An antibody Fv against a viral tail protein

A valine flanked by glycines stood out on a loop of the target, a tail protein from a viral metagenome. In the starting antibody Fv, both the heavy (VH) and light (VL) variable domains pressed against it.

Target sequence: MRAQITHRMEKVGPETVAILDDVTSGTFTFRKSGWLRAIEWESSNYASAATFTIAIADADGFTLYTSGALAHDSSGYIADVNRIIVDEEHTVTVTTGDPGVGGASINVTLLMER

Starting design: VH: EVQLQESGPSLVKPSQTLSLTCSVTGDRFSNIALSWIRKFPGNKLEYMGYIGHSGETYYHPSLKSRISITRDTSKNQHYLQLSSVTTEDTATYYCANTAQDYWGEGTLVTVSA VL: DIVLTQSPATLSVTPGDSVSLSCRASQSVKTKLHWYQQKSHESPRLLIKYATELASGIPSRFSGSGSGTDFTLSINSVETEDFGMYFCQQVKSKQLTFGGGTKLEIK

This is the structural model for those sequences.
């Protein structure tokens, strides 16, 4: 019997990032080592027309990944992120600019391979 | 597509509490940020308040002692309560998302003895 | 409180005319001002957001201009379905006040 070697895909999240009116960004942290392969995201219909971005930084504040502009009131899948995540706290930052009255809610899921 | 629908009694007696429900369908989020607006006889609009995505509320200062805006995200319903009503609270009541591109049809509430 | 004053109170026009409706704020709202149309027995309809941005599905004969305290809604070549009430609303403060409205009616 051959031992089967497989890569495990695991999810971090979904994490809900809430961004209040007159606030420009929100964050969450995670600690899970491996390869970050993809990001799933979903945005509420927030009042301003602004696009938003998702960025990931290591414990020293070094930015490992920044998305392009993402549309609010939508969902998406960012393939081929391909970043090495070491065993330390990382910060995910969602930046909308001022979302307007009622704020914004953005769900983010990180797809990790170990 | 997002749809909003107000429901509740059309007639309320003075001193009672007005209670309305806004049912939301078609939104991808159960924690939709939602506003209540009313239109008085004579075509005057008043923004009553909102509940945000995070559950934070804001109330118009003239209503602050009498108003409550809540929601039940498991039912996709939002609630307006306005206590101690008078005939001056007679109006058509609307719910709308806070982006204000989706509005309910409105419900006329008459406050009469 | 930010007070919005709309003028004129009533505007009588013939279809095909071009018109401008005014909204003045008691203090600067920058560009955080919306315009709505409300016809008889209908809910308000968002026309213009953030002073100048045409809302989805709104015909291009509608346009908005202004910033700070002075704002204008323009309708180029009024059509019969355009008659009704028009409201401005400031969205700079959480109080979200509306103007008193302008009635657009057939001459």
């Amino acid at each position: 019997m051959r031992a089967q070697i497989t890569h495990r895909m695991e999810k971090v999240g979904p994490e809900t990032v809430a961004i209040l009116d007159d606030v420009t960004s929100g964050t969450f942290t995670f600690r899970k080592s491996g390869w970050l392969r993809a990001i799933e995201w979903e945005s509420s219909n927030y009042a301003s027309a602004a696009t938003f971005t998702i960025a990931i930084a290591d414990a020293d504040g070094f930015t490992l990944y920044t998305s392009g502009a993402l549309a609010h009131d939508s969902s998406g899948y960012i393939a081929d992120v391909n970043r090495i995540i070491v065993d330390e706290e990382h910060t995910v930052t969602v930046t909308t600019g001022d979302p307007g009255v009622g704020g914004a809610s953005i769900n983010v899921t990180l797809l990790m391979e170990r | 597509e997002v749809q909003l629908q107000e429901s509740g009694p059309s007639l309320v007696k003075p001193s009672q509490t007005l209670s309305l429900t806004c049912s939301v369908t078609g939104d991808r989020f159960s924690n939709i940020a939602l506003s209540w607006i009313r239109k008085f006889p004579g075509n005057k609009l008043e923004y009553m308040g909102y509940i945000g995505h995070s559950g934070e509320t804001y109330y118009h200062p003239s209503l602050k002692s009498r108003i409550s805006i809540t929601r039940d995200t498991s039912k996709n319903q939002h609630y307006l309560q306005l206590s101690s009503v008078t005939t001056e609270d007679t109006a058509t009541y609307y719910c709308a998302n806070t982006a204000q591109d989706y509005w309910g049809e409105g419900t006329l509430v008459t406050v009469s003895a | 409180d930010i007070v919005l004053t709309q003028s004129p109170a009533t505007l009588s026009v013939t279809p095909g005319d071009s018109v401008s409706l005014s909204c003045r704020a008691s203090q600067s709202v920058k560009t955080k001002l919306h315009w709505y149309q409300q016809k008889s027995h209908e809910s308000p309809r968002l026309l213009i957001k953030y002073a100048t941005e045409l809302a989805s599905g709104i015909p291009s004969r509608f346009s908005g201009s202004g910033s700070g305290t002075d704002f204008t809604l323009s309708i180029n070549s009024v059509e019969t379905e355009d008659f009704g009430m028009y409201f401005c609303q400031q969205v700079k403060s959480k109080q979200l006040t509306f103007g008193g409205g302008t009635k657009l009616e057939i001459k």

All structures and binding changes described here were computed predictions, not experimental observations. Numbering runs sequentially along each chain rather than by an antibody scheme. Binder residues carry VH or VL, and unprefixed residues, such as that valine, Val101, belong to the target. Each round altered the running best, initially the starting design.

Round 1 paired VH S54D with VH A99G and ranked far lower. VH Ala99 had rested against Ala47, while VH Ser54 only grazed Ala18 and Leu20. The variant could not be placed reliably on the target. Glycine removes a methyl group and loosens the backbone, but its effect could not be separated from that of the new charge.

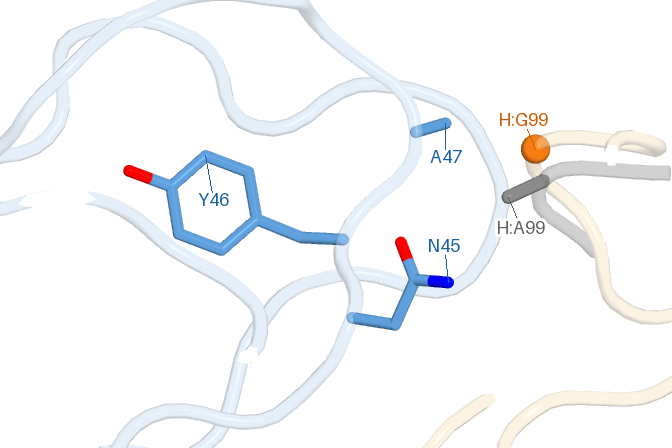
VH A99G beside Asn45, Tyr46 and Ala47, with the old side chain gray, the new one orange and target residues blue. In every panel, a dashed line is a polar contact in that particular model; the text counts only contacts that most of the models share.

In round 2, VH N31D with VH H53F was predicted to be harmless but no improvement, and was not kept. Phenylalanine gave up the histidine's hydrogen bond to Ser44, preserved its packing and its backbone bond to Gly102, and added Gly103. VH position 31 lost a faint touch on Ser105, and VH Arg28 left Glu42. Gains and losses may have cancelled.

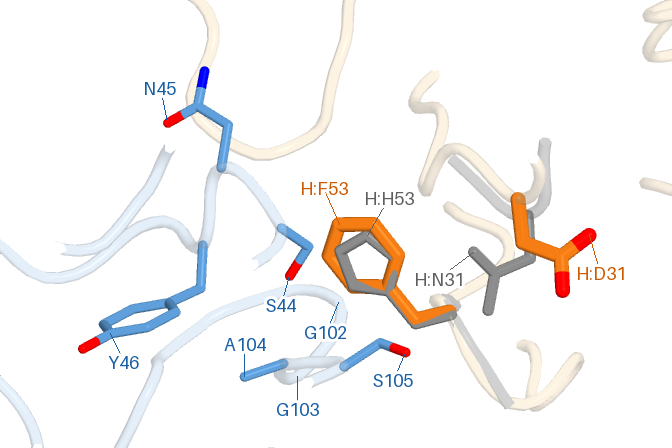
VH H53F and VH N31D near Ser44 and Gly102 through Ser105.

VH F29L and VH T98I, in round 3, were predicted to be very harmful. VH Phe29 had covered Glu42, Ser43, Ser44 and Ser105, and VH Thr98 had hydrogen-bonded to the Val101 backbone. No dependable complex emerged, perhaps because leucine lacks the broad ring and isoleucine the hydroxyl.

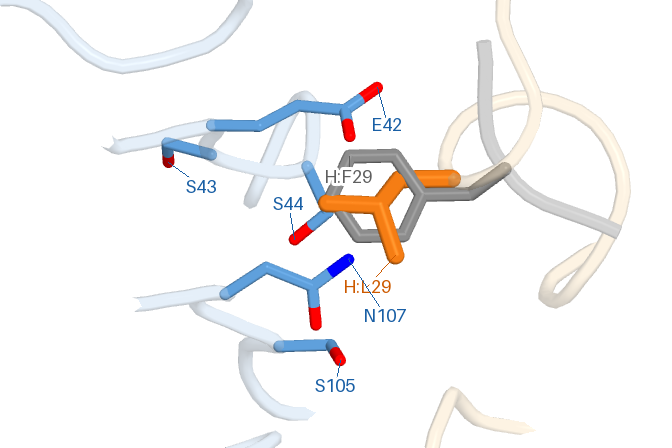
VH F29L with Glu42, Ser43, Ser44 and Ser105.

Round 4 combined VH R28Y and VH G52K, and the design was predicted to bind much more weakly. VH Arg28 had made a salt bridge and a backbone hydrogen bond with Asp73, while VH Gly52 skimmed Gly102. The new arrangement was uncertain, but tyrosine cannot supply that charge, and lysine may have crowded the loop.

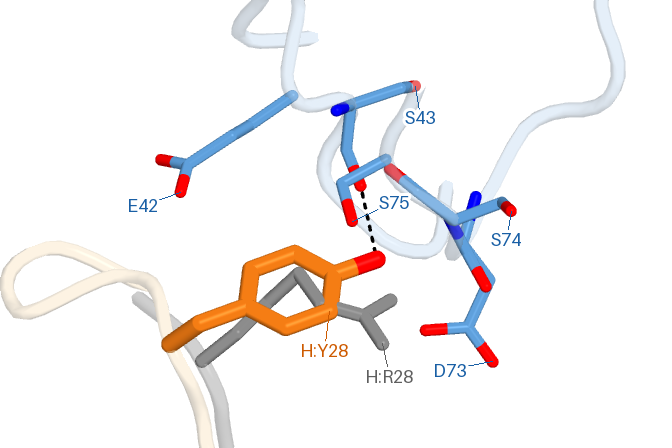
VH R28Y near Glu42, Asp73 and Ser74.

With VH D101E and VL K32T, round 5 ranked far lower. VH Asp101 had hydrogen-bonded to Asn45, and VL Lys32 had paired with Asp98. Lengthening the acid and removing the positive charge could have disturbed both links, though no trustworthy structure showed it.

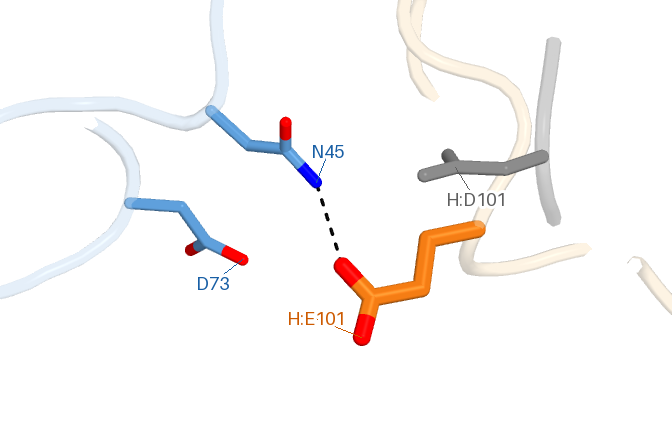
VH D101E with Asn45 and Asp73.

The round 6 substitutions, VL Y50H and VL K94L, were predicted to be strongly harmful. VL Tyr50 had lain against Ser48, and VL Lys94 had just reached Asp21 and Asp22. The binding mode became unclear; a smaller ring and a lost charge near two acids were both possible causes.

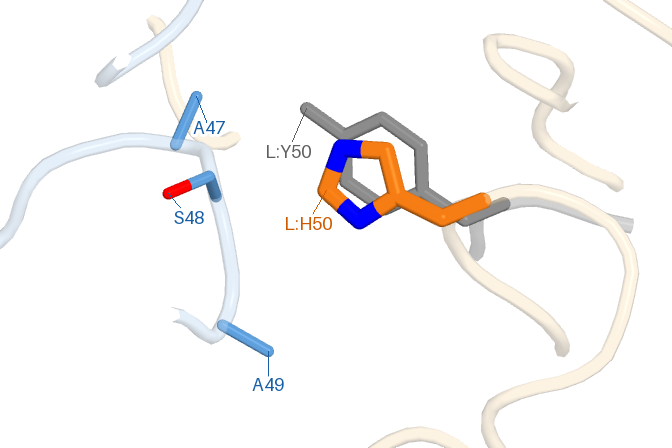
VL Y50H beside Ala47, Ser48 and Ala49.

Round 7 introduced VH A33F and VH G52E, which ranked lower. VH Ala33 had sat on Gly102, with VH Gly52 close by. The new contacts could not be established, but two larger side chains probably left the target loop too little room.

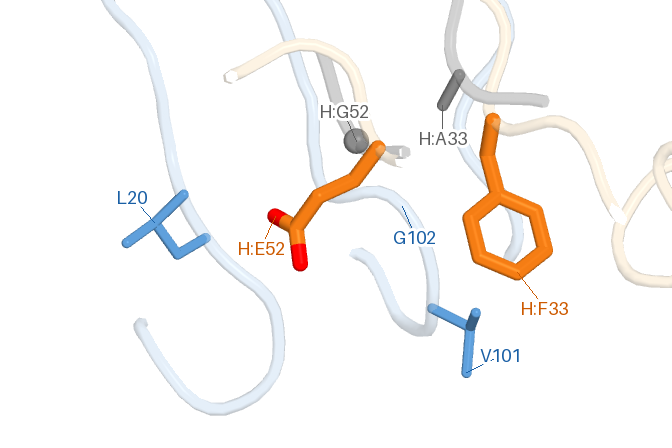
VH A33F and VH G52E near Leu20, Val101 and Gly102.

Round 8 introduced VH G52D and VH H53Y, which ranked higher and became the running best. Aspartate packed against Gly102, which glycine had hardly reached. Tyrosine, like phenylalanine earlier, lost the Ser44 hydrogen bond, kept the backbone bond to Gly102 and extended its packing to Gly103. Elsewhere, VL Lys94 gained a salt bridge to Asp21, and VH Arg28 lost its bond to the Asp73 backbone. Closer packing around the loop may have explained the gain, but neither substitution was tested alone.

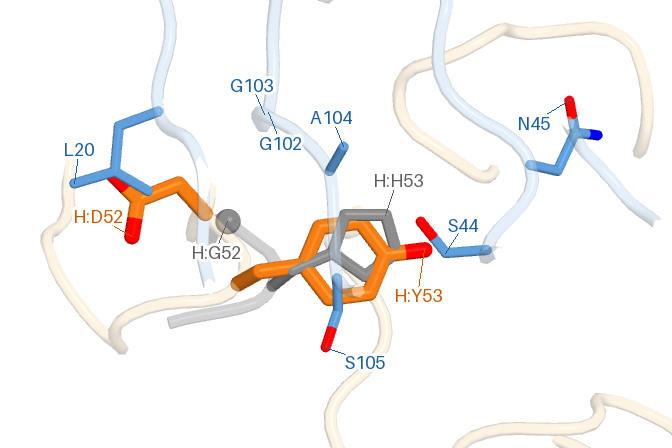
VH H53Y and VH G52D with Ser44 and Gly102 through Ser105.

In round 9, VH R28L with VH Y50L was predicted to bind far more weakly than this new running best. VH Leu28 lost the arginine's hold on Glu42 and Ser74, and VH Leu50 only brushed Val101 and Gly102, where the tyrosine had packed. Leucine seemed too short at both sites.

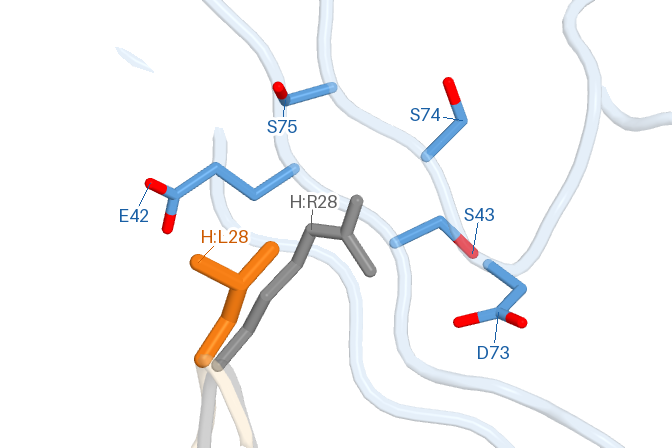
VH R28L near Glu42, Asp73 and Ser74.

VH Y50S and VL E53R ranked lower in round 10. Serine lost contact with Val101 and Gly102, whereas the new arginine hydrogen-bonded to the Ser48 backbone and VH Arg28 recovered its bond to Asp73. These polar gains apparently did not repay the missing ring.

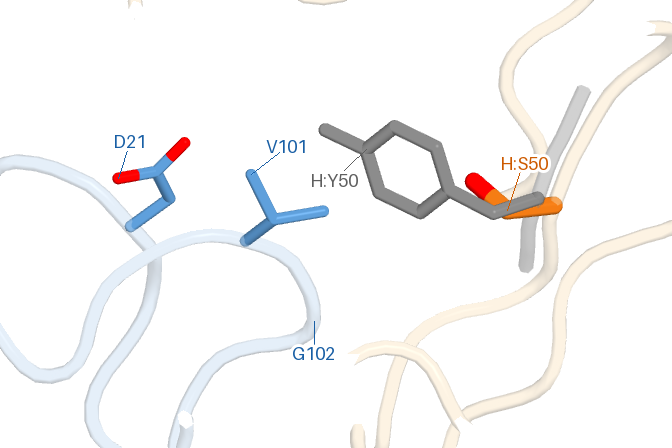
VH Y50S with Asp21, Val101 and Gly102.

Round 11, VH A33T with VH N97L, was predicted to be very harmful. VH Ala33 had met Gly102, and VH Asn97 had lightly touched Asn45. No reliable placement followed. A branched side chain may have crowded the glycine, or leucine may have suited its polar neighbor poorly.

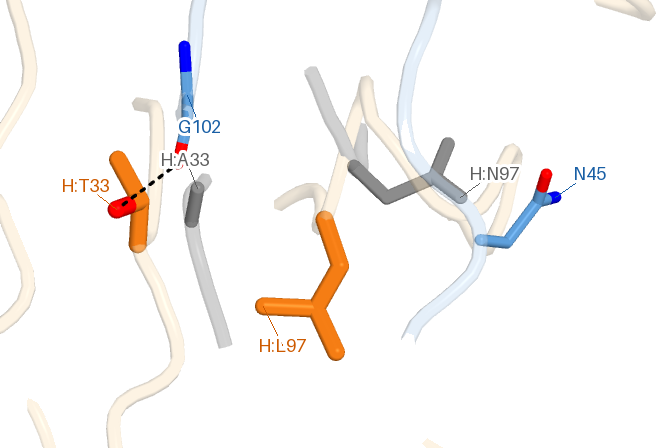
VH A33T and VH N97L beside Asn45 and Gly102.

The pairing of VL Y50F and VL L96R in round 12 ranked far lower. VL Tyr50 had covered Ala47 and Ser48, and VL Leu96 had packed against Val101. The resulting geometry was uncertain. A bulky charge beside the valine was a plausible liability, although the lost hydroxyl might also have mattered.

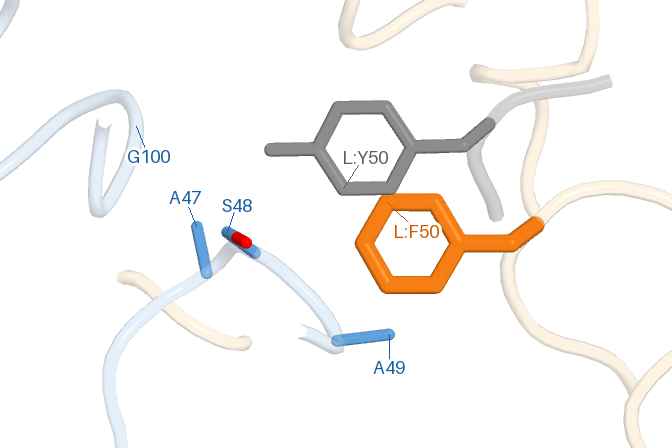
VL Y50F with Ala47, Ser48, Ala49 and Gly100.

Round 13 made VH T98N and VL L96S, and the design was predicted to bind much more weakly. Both original residues had packed against Val101, the threonine also bonding to its backbone. No convincing complex was found; the more polar replacements presumably gave the valine a poorer seat.

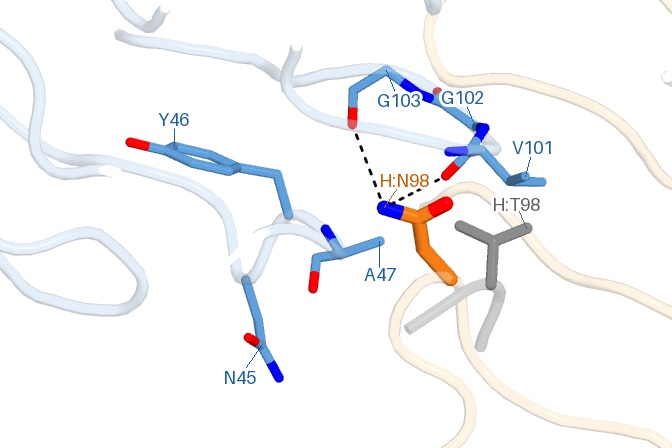
VH T98N near Asn45, Ala47, Val101 and Gly102.

In round 14, VH N97R and VH D101R ranked far lower. VH Arg97, VH Tyr53 and VH Gln100 all gained hydrogen bonds to the Asn45 backbone, but the bond from VH Asp101 disappeared. VH Thr98 lost its bond to Val101, and both it and VH Tyr50 came off Gly102. The new bonds appeared to come at the expense of the grip on the central loop.

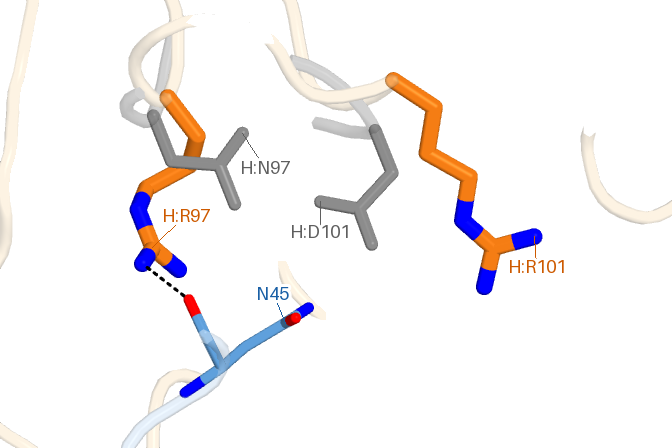
VH N97R and VH D101R with Asn45.

VH R28E with VH T98Q, in round 15, was predicted to be strongly harmful. VH Arg28 had lain against Glu42 and Ser74, and VH Thr98 against Val101 and Gly102. The new contacts were unresolved, but glutamate could have been repelled by Glu42 and Asp73, and glutamine may have been too long for the threonine's place.

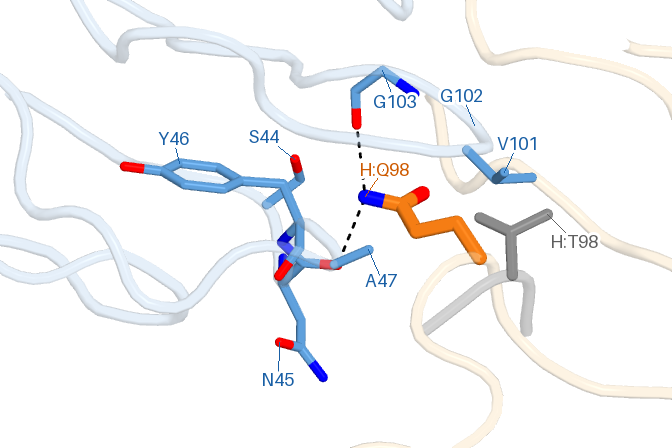
VH T98Q near Asn45, Ala47, Val101 and Gly102.

VL K30S with VL E53T, in round 16, was predicted to be helpful and was carried forward. VL position 30 had no stable contact before or after, and threonine lost the glutamate's slight touch on Ala49. VH Arg28 regained its hydrogen bond to the Asp73 backbone, but contacts at the substituted sites did not explain the improvement.

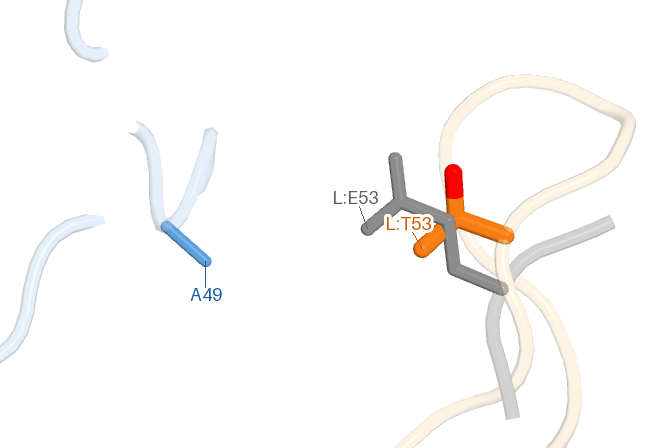
VL E53T beside Ala49.

Round 17 combined VH Y50F and VL L96S and ranked lower than the updated running best. Phenylalanine still packed against Val101 and Gly102, but serine no longer reached Val101. VL Lys94 also lost salt bridges to Asp21 and Asp22, and VH Ser54 left Leu20. The serine seemed the likelier cause, though a role for the tyrosine hydroxyl could not be excluded.

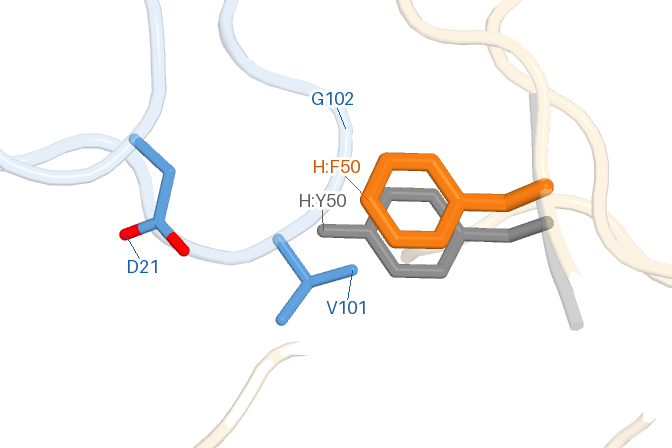
VH Y50F with Asp21, Val101 and Gly102.

With VL A55Q and VL L96P, the round 18 design was predicted to bind more tightly and became the running best. Proline preserved the nonpolar contact with Val101, while glutamine made no lasting contact. VL Lys49 and VL Lys94 gained hydrogen bonds to the backbones of Ala47 and Asp21, respectively, suggesting that the substitutions acted by repositioning their neighbors.

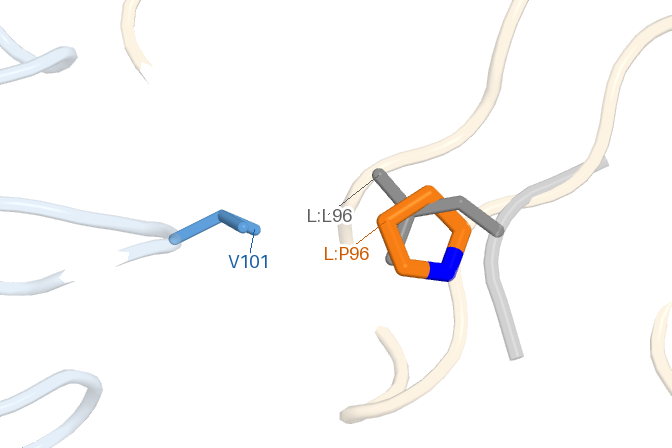
VL L96P beside Val101.

That design was the best overall. It carried VH G52D and H53Y together with VL K30S, E53T, A55Q and L96P, ranked far higher than the start, and had a confidently predicted interface.

Final design: VH: EVQLQESGPSLVKPSQTLSLTCSVTGDRFSNIALSWIRKFPGNKLEYMGYIDYSGETYYHPSLKSRISITRDTSKNQHYLQLSSVTTEDTATYYCANTAQDYWGEGTLVTVSA VL: DIVLTQSPATLSVTPGDSVSLSCRASQSVSTKLHWYQQKSHESPRLLIKYATTLQSGIPSRFSGSGSGTDFTLSINSVETEDFGMYFCQQVKSKQPTFGGGTKLEIK

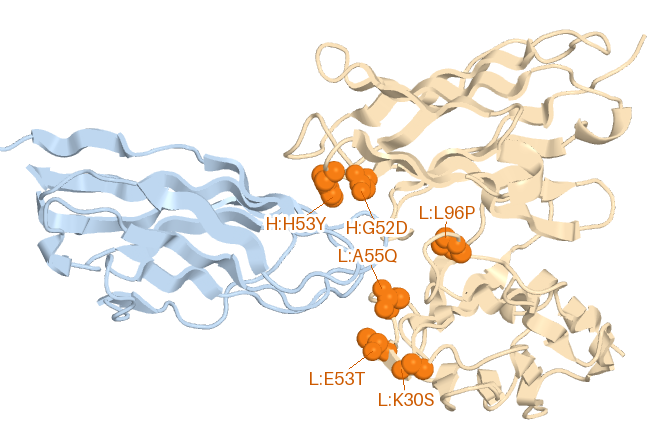
The whole final complex, with the target pale blue, the binder pale orange and side chains that differ from the start as orange spheres.

The predictions favored a close enclosure of Val101 and Gly102: an aromatic ring at VH 50, a small alanine at VH 33, a threonine at VH 98 bonding to the target backbone, and nonpolar side chains at VL 91 and VL 96. Aspartate at VH 52 together with tyrosine at VH 53 extended that enclosure. Beside it, they favored rings at VH 29, over Glu42 to Ser44, and at VL 50, over Ala47 and Ser48, with VH Ala99 against Ala47 and VH Asp101 bonded to Asn45. Positive side chains at VH 28, VL 32 and VL 94 met the target's acids, Asp73, Asp98 and Asp22.

Because substitutions always came in pairs, each single-position preference remained an inference. Within that limit, the predictions favored avoiding larger residues at VH 33, replacement of VH Thr98, loss of the aromatic rings or those positive charges, and polar or charged side chains at VL 96. Extra hydrogen bonds did not rescue designs that gave up packing on the valine's loop.